# Designing a minibinder against a pyridoxamine 5'-phosphate oxidase domain protein

A phenylalanine on a surface loop offers its aromatic ring to a binder, midway along a site that mixes greasy and charged side chains. It belongs to our target, a pyridoxamine 5'-phosphate oxidase N-terminal domain-containing protein from Gammaproteobacteria. All structures and outcomes here are computed, and none has been tested experimentally.

Target sequence: MDLKSYVNKSVLCWLATVGEDLVPNVSPKEVFTLISEDILLIANIASPISEGNILVNSNVCVSLVDVFEQRGFKVKGTADVIDIESDLGQRYLKAIRDIADESYPVKNIFEIRIESKAKIVAPSYFLFPDTTTDSQIKNALKTYQVSDYLHKR

Starting minibinder, 94 residues: SKLQDYKKRKFIASFLDAVLVVIRDDKNKLIKEIIEIIEKGKEGDDPGELDRLIEDVQKALKMEQNAEKALKLAQNGGDLKKIEKLIKKMLSYA

Predicted complex (target, then binder):
Amino acid sequence: MDLKSYVNKSVLCWLATVGEDLVPNVSPKEVFTLISEDILLIANIASPISEGNILVNSNVCVSLVDVFEQRGFKVKGTADVIDIESDLGQRYLKAIRDIADESYPVKNIFEIRIESKAKIVAPSYFLFPDTTTDSQIKNALKTYQVSDYLHKR
Amino acid sequence: SKLQDYKKRKFIASFLDAVLVVIRDDKNKLIKEIIEIIEKGKEGDDPGELDRLIEDVQKALKMEQNAEKALKLAQNGGDLKKIEKLIKKMLSYA
Repeated sequence: MDLKSYVNKSVLCWLATVGEDLVPNVSPKEVFTLISEDILLIANIASPISEGNILVNSNVCVSLVDVFEQRGFKVKGTADVIDIESDLGQRYLKAIRDIADESYPVKNIFEIRIESKAKIVAPSYFLFPDTTTDSQIKNALKTYQVSDYLHKR
Repeated sequence: SKLQDYKKRKFIASFLDAVLVVIRDDKNKLIKEIIEIIEKGKEGDDPGELDRLIEDVQKALKMEQNAEKALKLAQNGGDLKKIEKLIKKMLSYA
């Protein structure tokens, strides 16, 4: 399990932020990329609550989960709101434009400096000694009734 | 859009990576059954069983080949219509 794998294969990541009221906000983000082992970029297209929270409290958590493996990562760190008109913002925007073209207006970019990583695993991985990634995937595809379409005969 | 296509390729790659686990496991179980019949020399209980197992292995191999092609295309930013055609072909052997 490595973070880059889960960033590359996850359609969504979930960004948690907290403002002055100490009530967490968690919302899905579609446009994100690792630019180094320690820096995750999230494009702010329409995330005013996340932005507002980061401006008053830079502490964030991002989670990603593979629904077939029922495993993933959560990362904790500090976020900065990067102005896309700045020199740094223009460099980050190039990476973002590999994902989302110009029809998606990017207001600014959240630069998340990763300070810690933790694995997310379904309880079966520690409750049942015979659980493997393959067995979990097989169970998931059976639960979602995908296996029936693979074995019609 | 570019973003929607990107998201589709991510999902397809994750999905096919998971599906290949099942396809390969089924293929390997079928091959094991064939080997057991050959090693025991048993034709008497069901005389067409070996032929049906061989046919099923051939189908599983074609499923695997098409899934692997679609997966590589999805991982490499390939054409979505070609990827979808390969997935339909994969399922046609099920």

The binder lays its first helix across the site, with F15 and A18 against that phenylalanine, the target's F68. Each step makes substitutions in the binder and is compared with the baseline, the best design so far.

Step 1. D26S/M63L is predicted to impair binding severely. In the baseline, D26 on helix 1 hydrogen-bonds to the target's H151, and M63 on helix 2 rests against the target's L150. The variant cannot be placed reliably on the target, so its contacts are unknown and neither substitution can be singled out. The starting design remains the baseline.

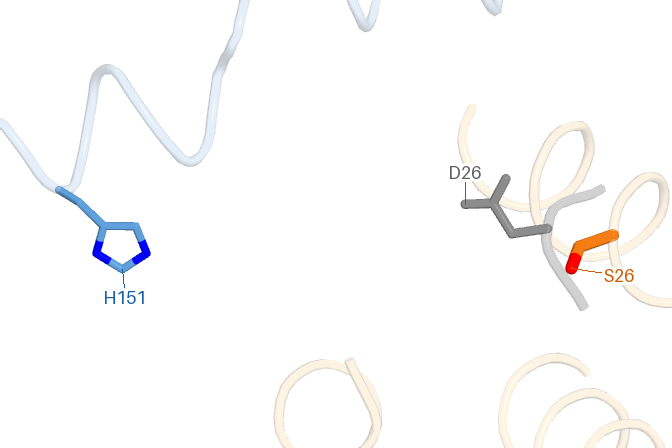
D26->S beside the target's H151, with the old side chain in gray, the new one in orange and target residues in blue. In every panel, a dashed line is a polar contact in that particular model; the text counts only contacts that most of the models share.

Step 2. With L30->A, predicted binding is essentially unchanged. Neither side chain at this helix 1 position makes lasting contact with the target. Elsewhere, the binder's A18 reaches the target's L141 while its V22 leaves the target's K138. The baseline stays.

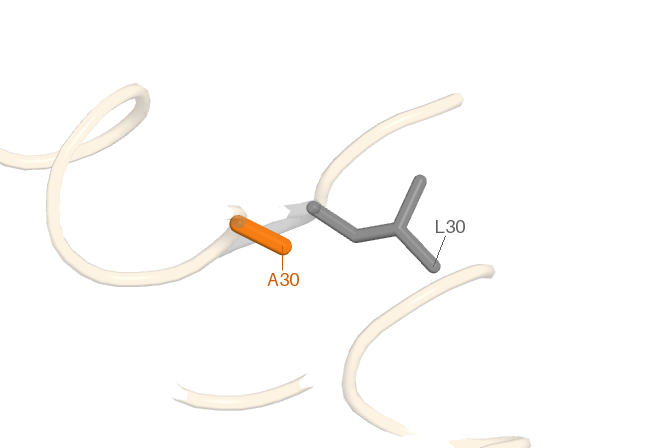
L30->A, with no target residue close enough to draw.

Step 3. K59->R is computed to be about neutral and is not kept. The helix 2 lysine only grazes the target's R153, and the arginine, also positive, finds no steady partner.

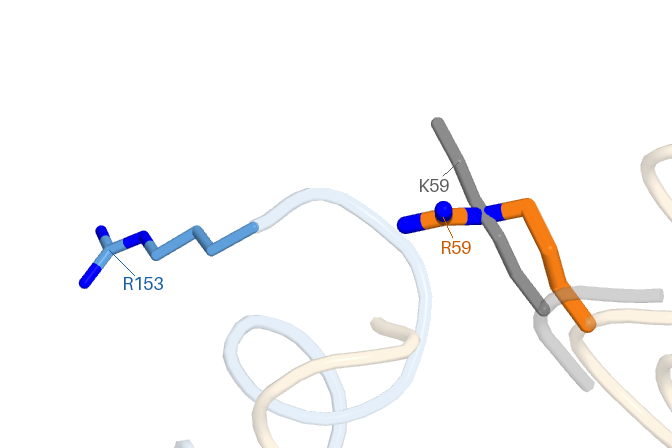
K59->R and the target's R153.

Step 4. S14A/V21K is predicted to bind far worse and is dropped. Alanine cannot make the hydrogen bond from S14 to the target's D66. Lysine puts a positive charge where V21 nestles among the target's D134, I137 and K138. Either could matter, but the model gives no trustworthy arrangement to inspect.

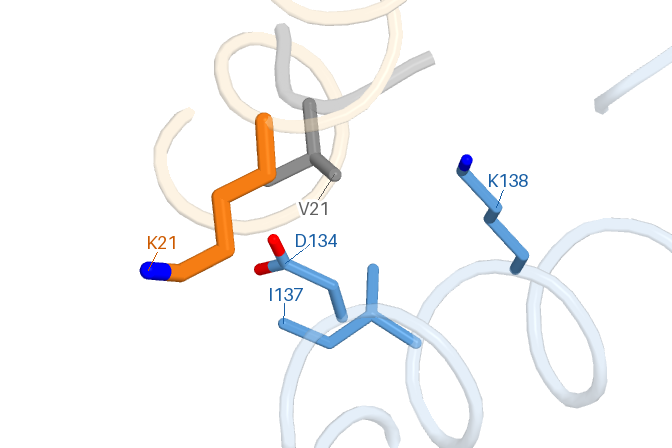
V21->K with the target's D134, I137 and K138.

Step 5. A60->D is predicted to boost binding. The helix 2 alanine has no regular contact with the target, whereas aspartate forms a salt bridge with R153, the target's last residue. The binder's K10 also gains contact with the target's K9. The new charge pair is the likely source of the gain, and this design becomes the baseline.

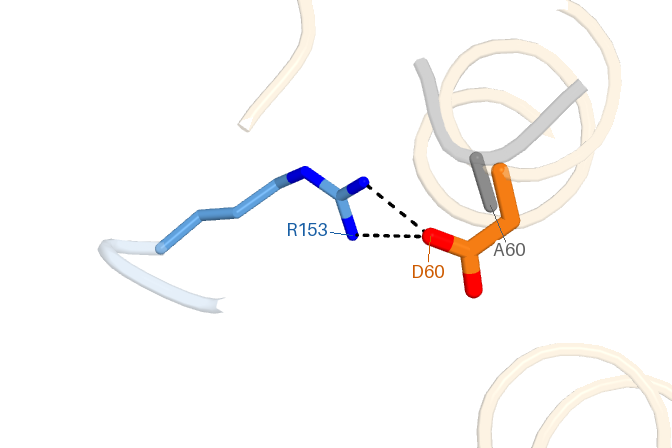
A60->D and the target's R153.

Step 6. S14N/L30A is computed to be favorable. In the current baseline, S14 only brushes the target's K9, D66 and F68. The longer asparagine lies against K9 and F68 and hydrogen-bonds to D66. A like-charge approach between the binder's D17 and the target's E69 disappears, as do contacts from the binder's V22 to K138 and L141. A30 still has no partner and was neutral alone in step 2, so N14 is the probable contributor. Both substitutions enter the baseline.

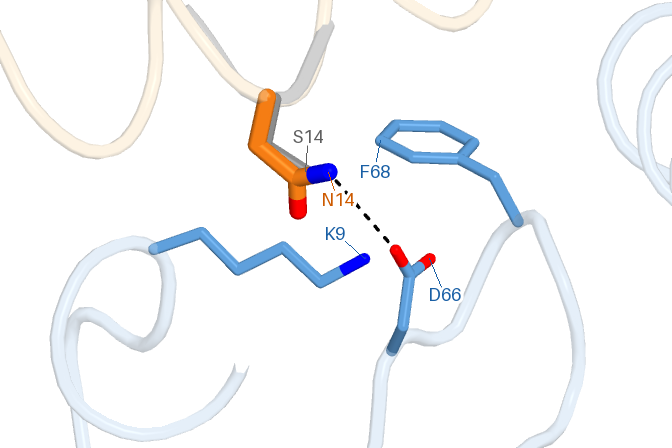
S14->N with the target's K9, D66 and F68.

Step 7. V19->I leaves predicted binding about where it was. Valine on helix 1 touches the target's L150, and isoleucine extends that contact to V146. This hydrophobic patch seems to accept the extra carbon without rewarding it, so V19 stays.

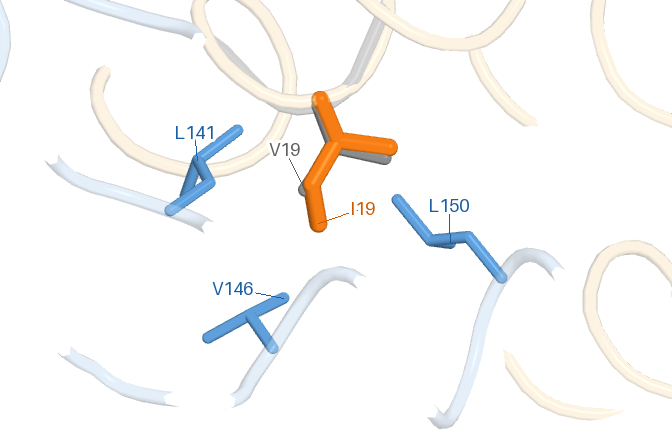
V19->I with the target's L141, V146 and L150.

Step 8. For F15->L, predicted binding is again little changed. Phenylalanine spans the target's F68 and V146, while leucine holds only F68. The binder's L91 picks up the target's Y149, and its V22 loses the target's H151. An aromatic ring appears optional here, though the baseline keeps it.

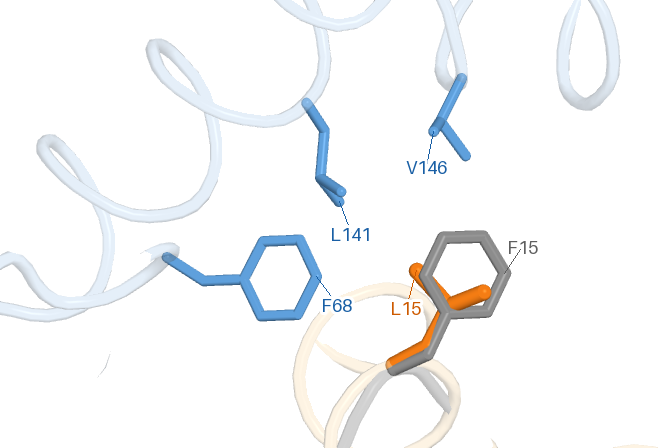
F15->L with the target's F68, L141 and V146.

Step 9. F15L/K32A is predicted to bind about as well as the baseline and is not adopted. This time L15 reaches both F68 and V146 on the target, so the contact lost in step 8 may reflect small differences between models. Position 32 on helix 1 stays clear of the target as lysine or alanine.

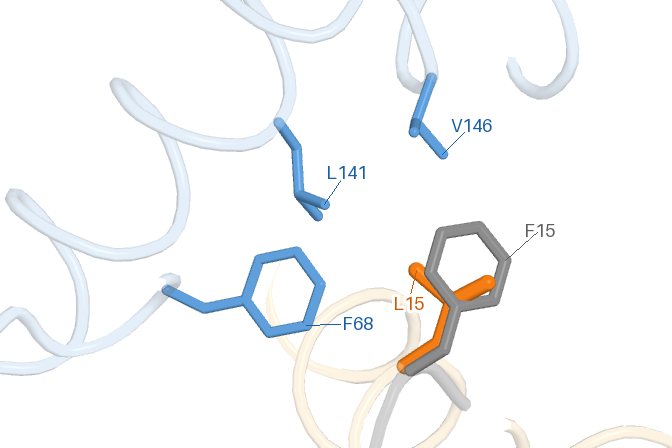
F15->L, from the paired substitution, with the target's F68, L141 and V146.

Step 10. V19->Q is predicted to diminish binding sharply. Glutamine still touches the target's L150 and adds L141, but it brings a polar amide among leucines, which probably costs more than the contact returns. The binder's V22 loses L150 as its L91 gains it, K59 leaves the target's R153, and D17 again nears the target's like-charged E69. The baseline retains valine.

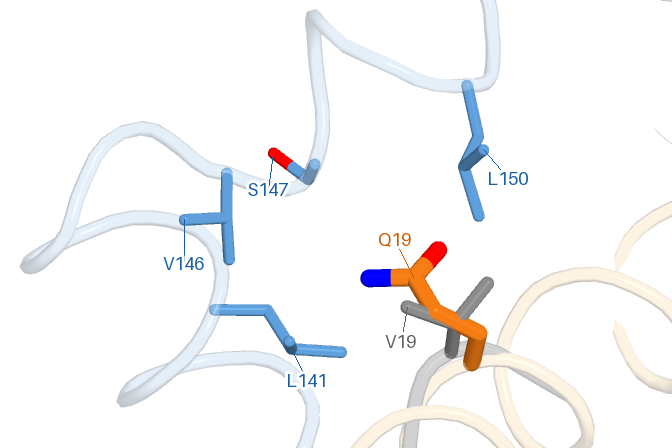
V19->Q with the target's L141, V146, S147 and L150.

Step 11. Q4V/D26L is computed to make little difference. Position 4, early in helix 1, only skims the target's Y104 either way. L26 leans on the target's H151 without aspartate's hydrogen bond, and the binder's V22 shifts from H151 to K138 and L141. Neither substitution is carried forward.

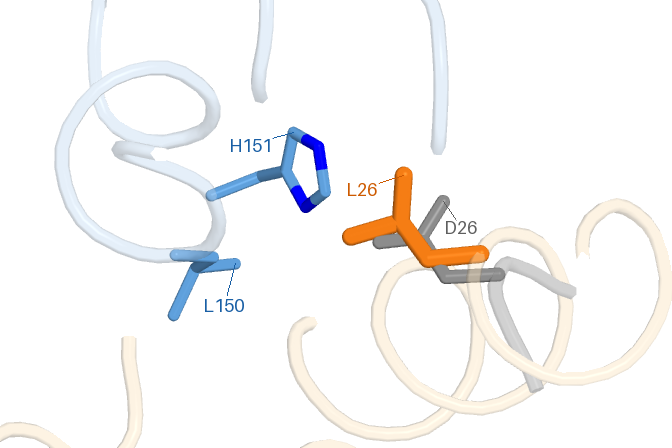
D26->L with the target's L150 and H151.

Step 12. K10->W is computed to be strongly unfavorable. The helix 1 lysine hydrogen-bonds to the backbone of the target's V7 and S10 and lies along N8, S10 and V11. Tryptophan loses those bonds and touches only N8 and K9. The binder's K7 takes up backbone bonds to S10 and V11 but gives up its salt bridge with the target's E30, and N14 slips off F68. A bulky ring seems a poor replacement for a slender chain whose amine can reach backbone carbonyls. K10 stays.

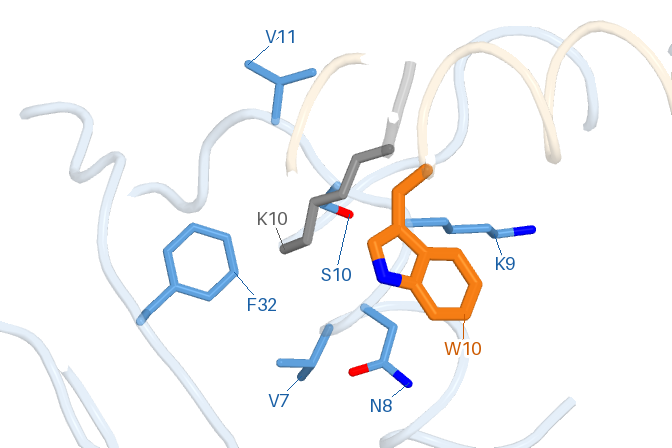
K10->W with the target's V7, N8, K9, S10, V11 and F32.

Step 13. With V21Q/A94L, predicted binding is greatly reduced. Q21 keeps the target's I137 but loses D134 and K138, and the binder's last residue leaves the target's L150 on becoming leucine. The binder's V22 loses L150 and H151, its D56 loses a salt bridge to R153, and its D25 approaches the target's like-charged D134. As in step 4, a longer polar residue at 21 accompanies a large drop, but neither step isolates it. The pair is discarded.

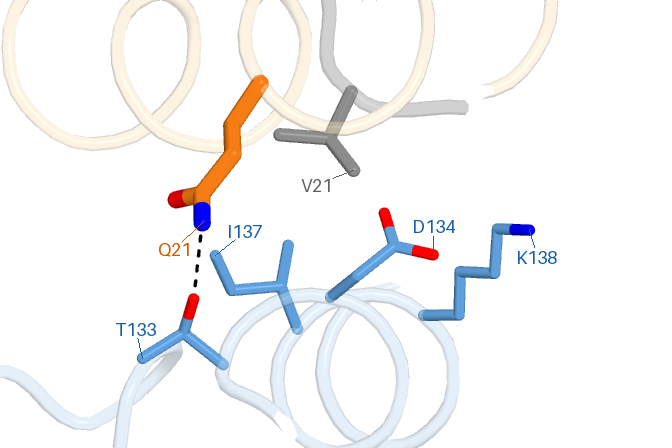
V21->Q with the target's T133, D134, I137 and K138.

Step 14. K32->A on its own is predicted to have almost no effect on binding. Neither residue engages the target, in agreement with step 9, and the baseline stands.

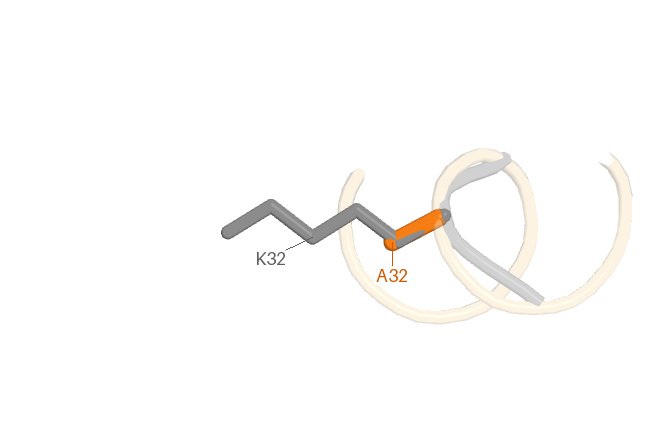
K32->A, with no target residue near enough to show.

Step 15. Predicted binding holds roughly steady with D25->S. The helix 1 aspartate forms a salt bridge with the target's K138, and serine replaces it with a hydrogen bond, while the binder's V22 loses the target's H151. A neutral polar partner apparently suffices for this lysine. D25 is retained.

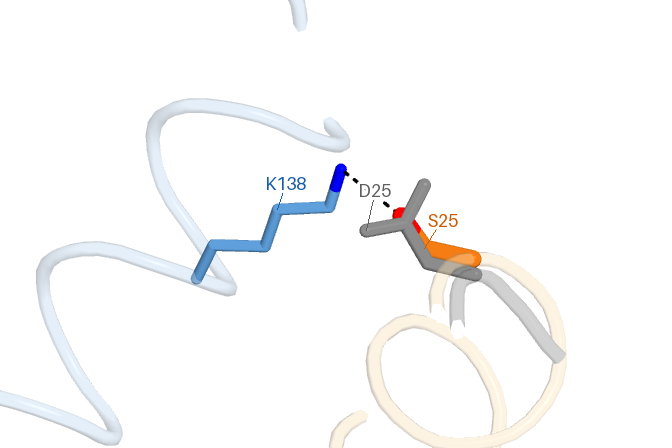
D25->S and the target's K138.

Step 16. D26->L alone is computed to be close to neutral and is not kept. As in step 11, leucine touches the target's H151 without a hydrogen bond, and the binder's V22 moves toward K138 and L141. The bond seems dispensable when leucine fills the space, so its loss may not explain step 1.

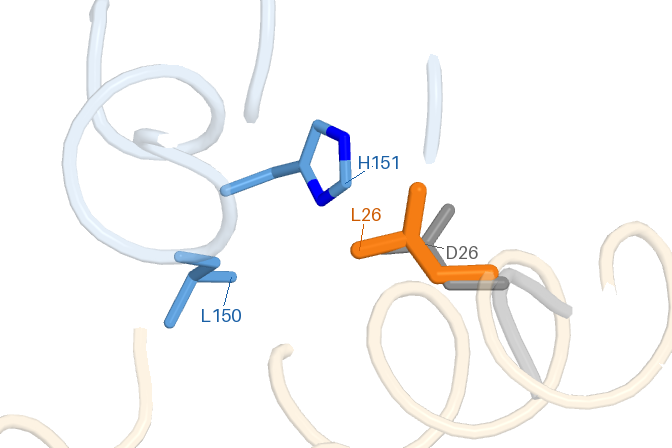
D26->L as a single substitution, with the target's L150 and H151.

The best design comes from step 6. It carries S14N/L30A/A60D and is predicted to bind far better than the start, with a confidently modelled interface.

Final sequence: SKLQDYKKRKFIANFLDAVLVVIRDDKNKAIKEIIEIIEKGKEGDDPGELDRLIEDVQKDLKMEQNAEKALKLAQNGGDLKKIEKLIKKMLSYA

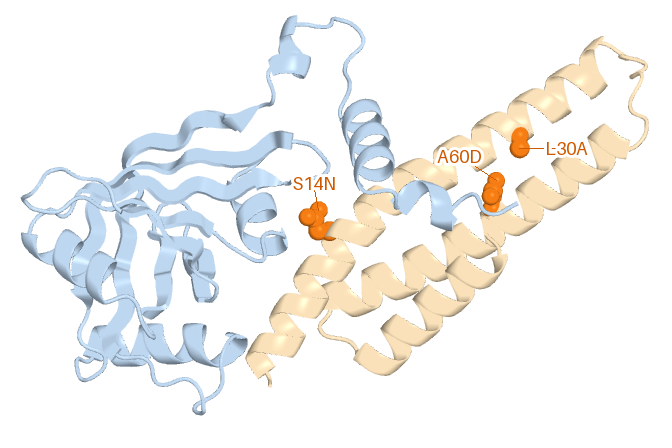
The final complex, with the target in pale blue, the binder in pale orange and side chains that differ from the start as orange spheres.

For this target, the predictions favor a long helix with polar contacts flanking a hydrophobic stretch. The binder's first residues, including L3 and Y6, cover the target's V31, I99 and Y104, though their role is largely untested. Beyond them, K7 pairs with the target's E30, lysine at 10 reaches the target backbone, and asparagine at 14 meets D66 and F68. Hydrophobic residues suit the next positions: phenylalanine or leucine at 15 against F68, and valine or isoleucine at 19 against L150. On helix 2, aspartate at 60 joins D56 in pairing with the target's R153.

The binder's positions 4, 25, 26, 30, 32 and 59 tolerate at least one alternative. The predictions argue against a bulky aromatic at 10 and a polar amide at 19. They also suggest keeping V21, M63 and A94, with less certainty, since each is changed only alongside another substitution.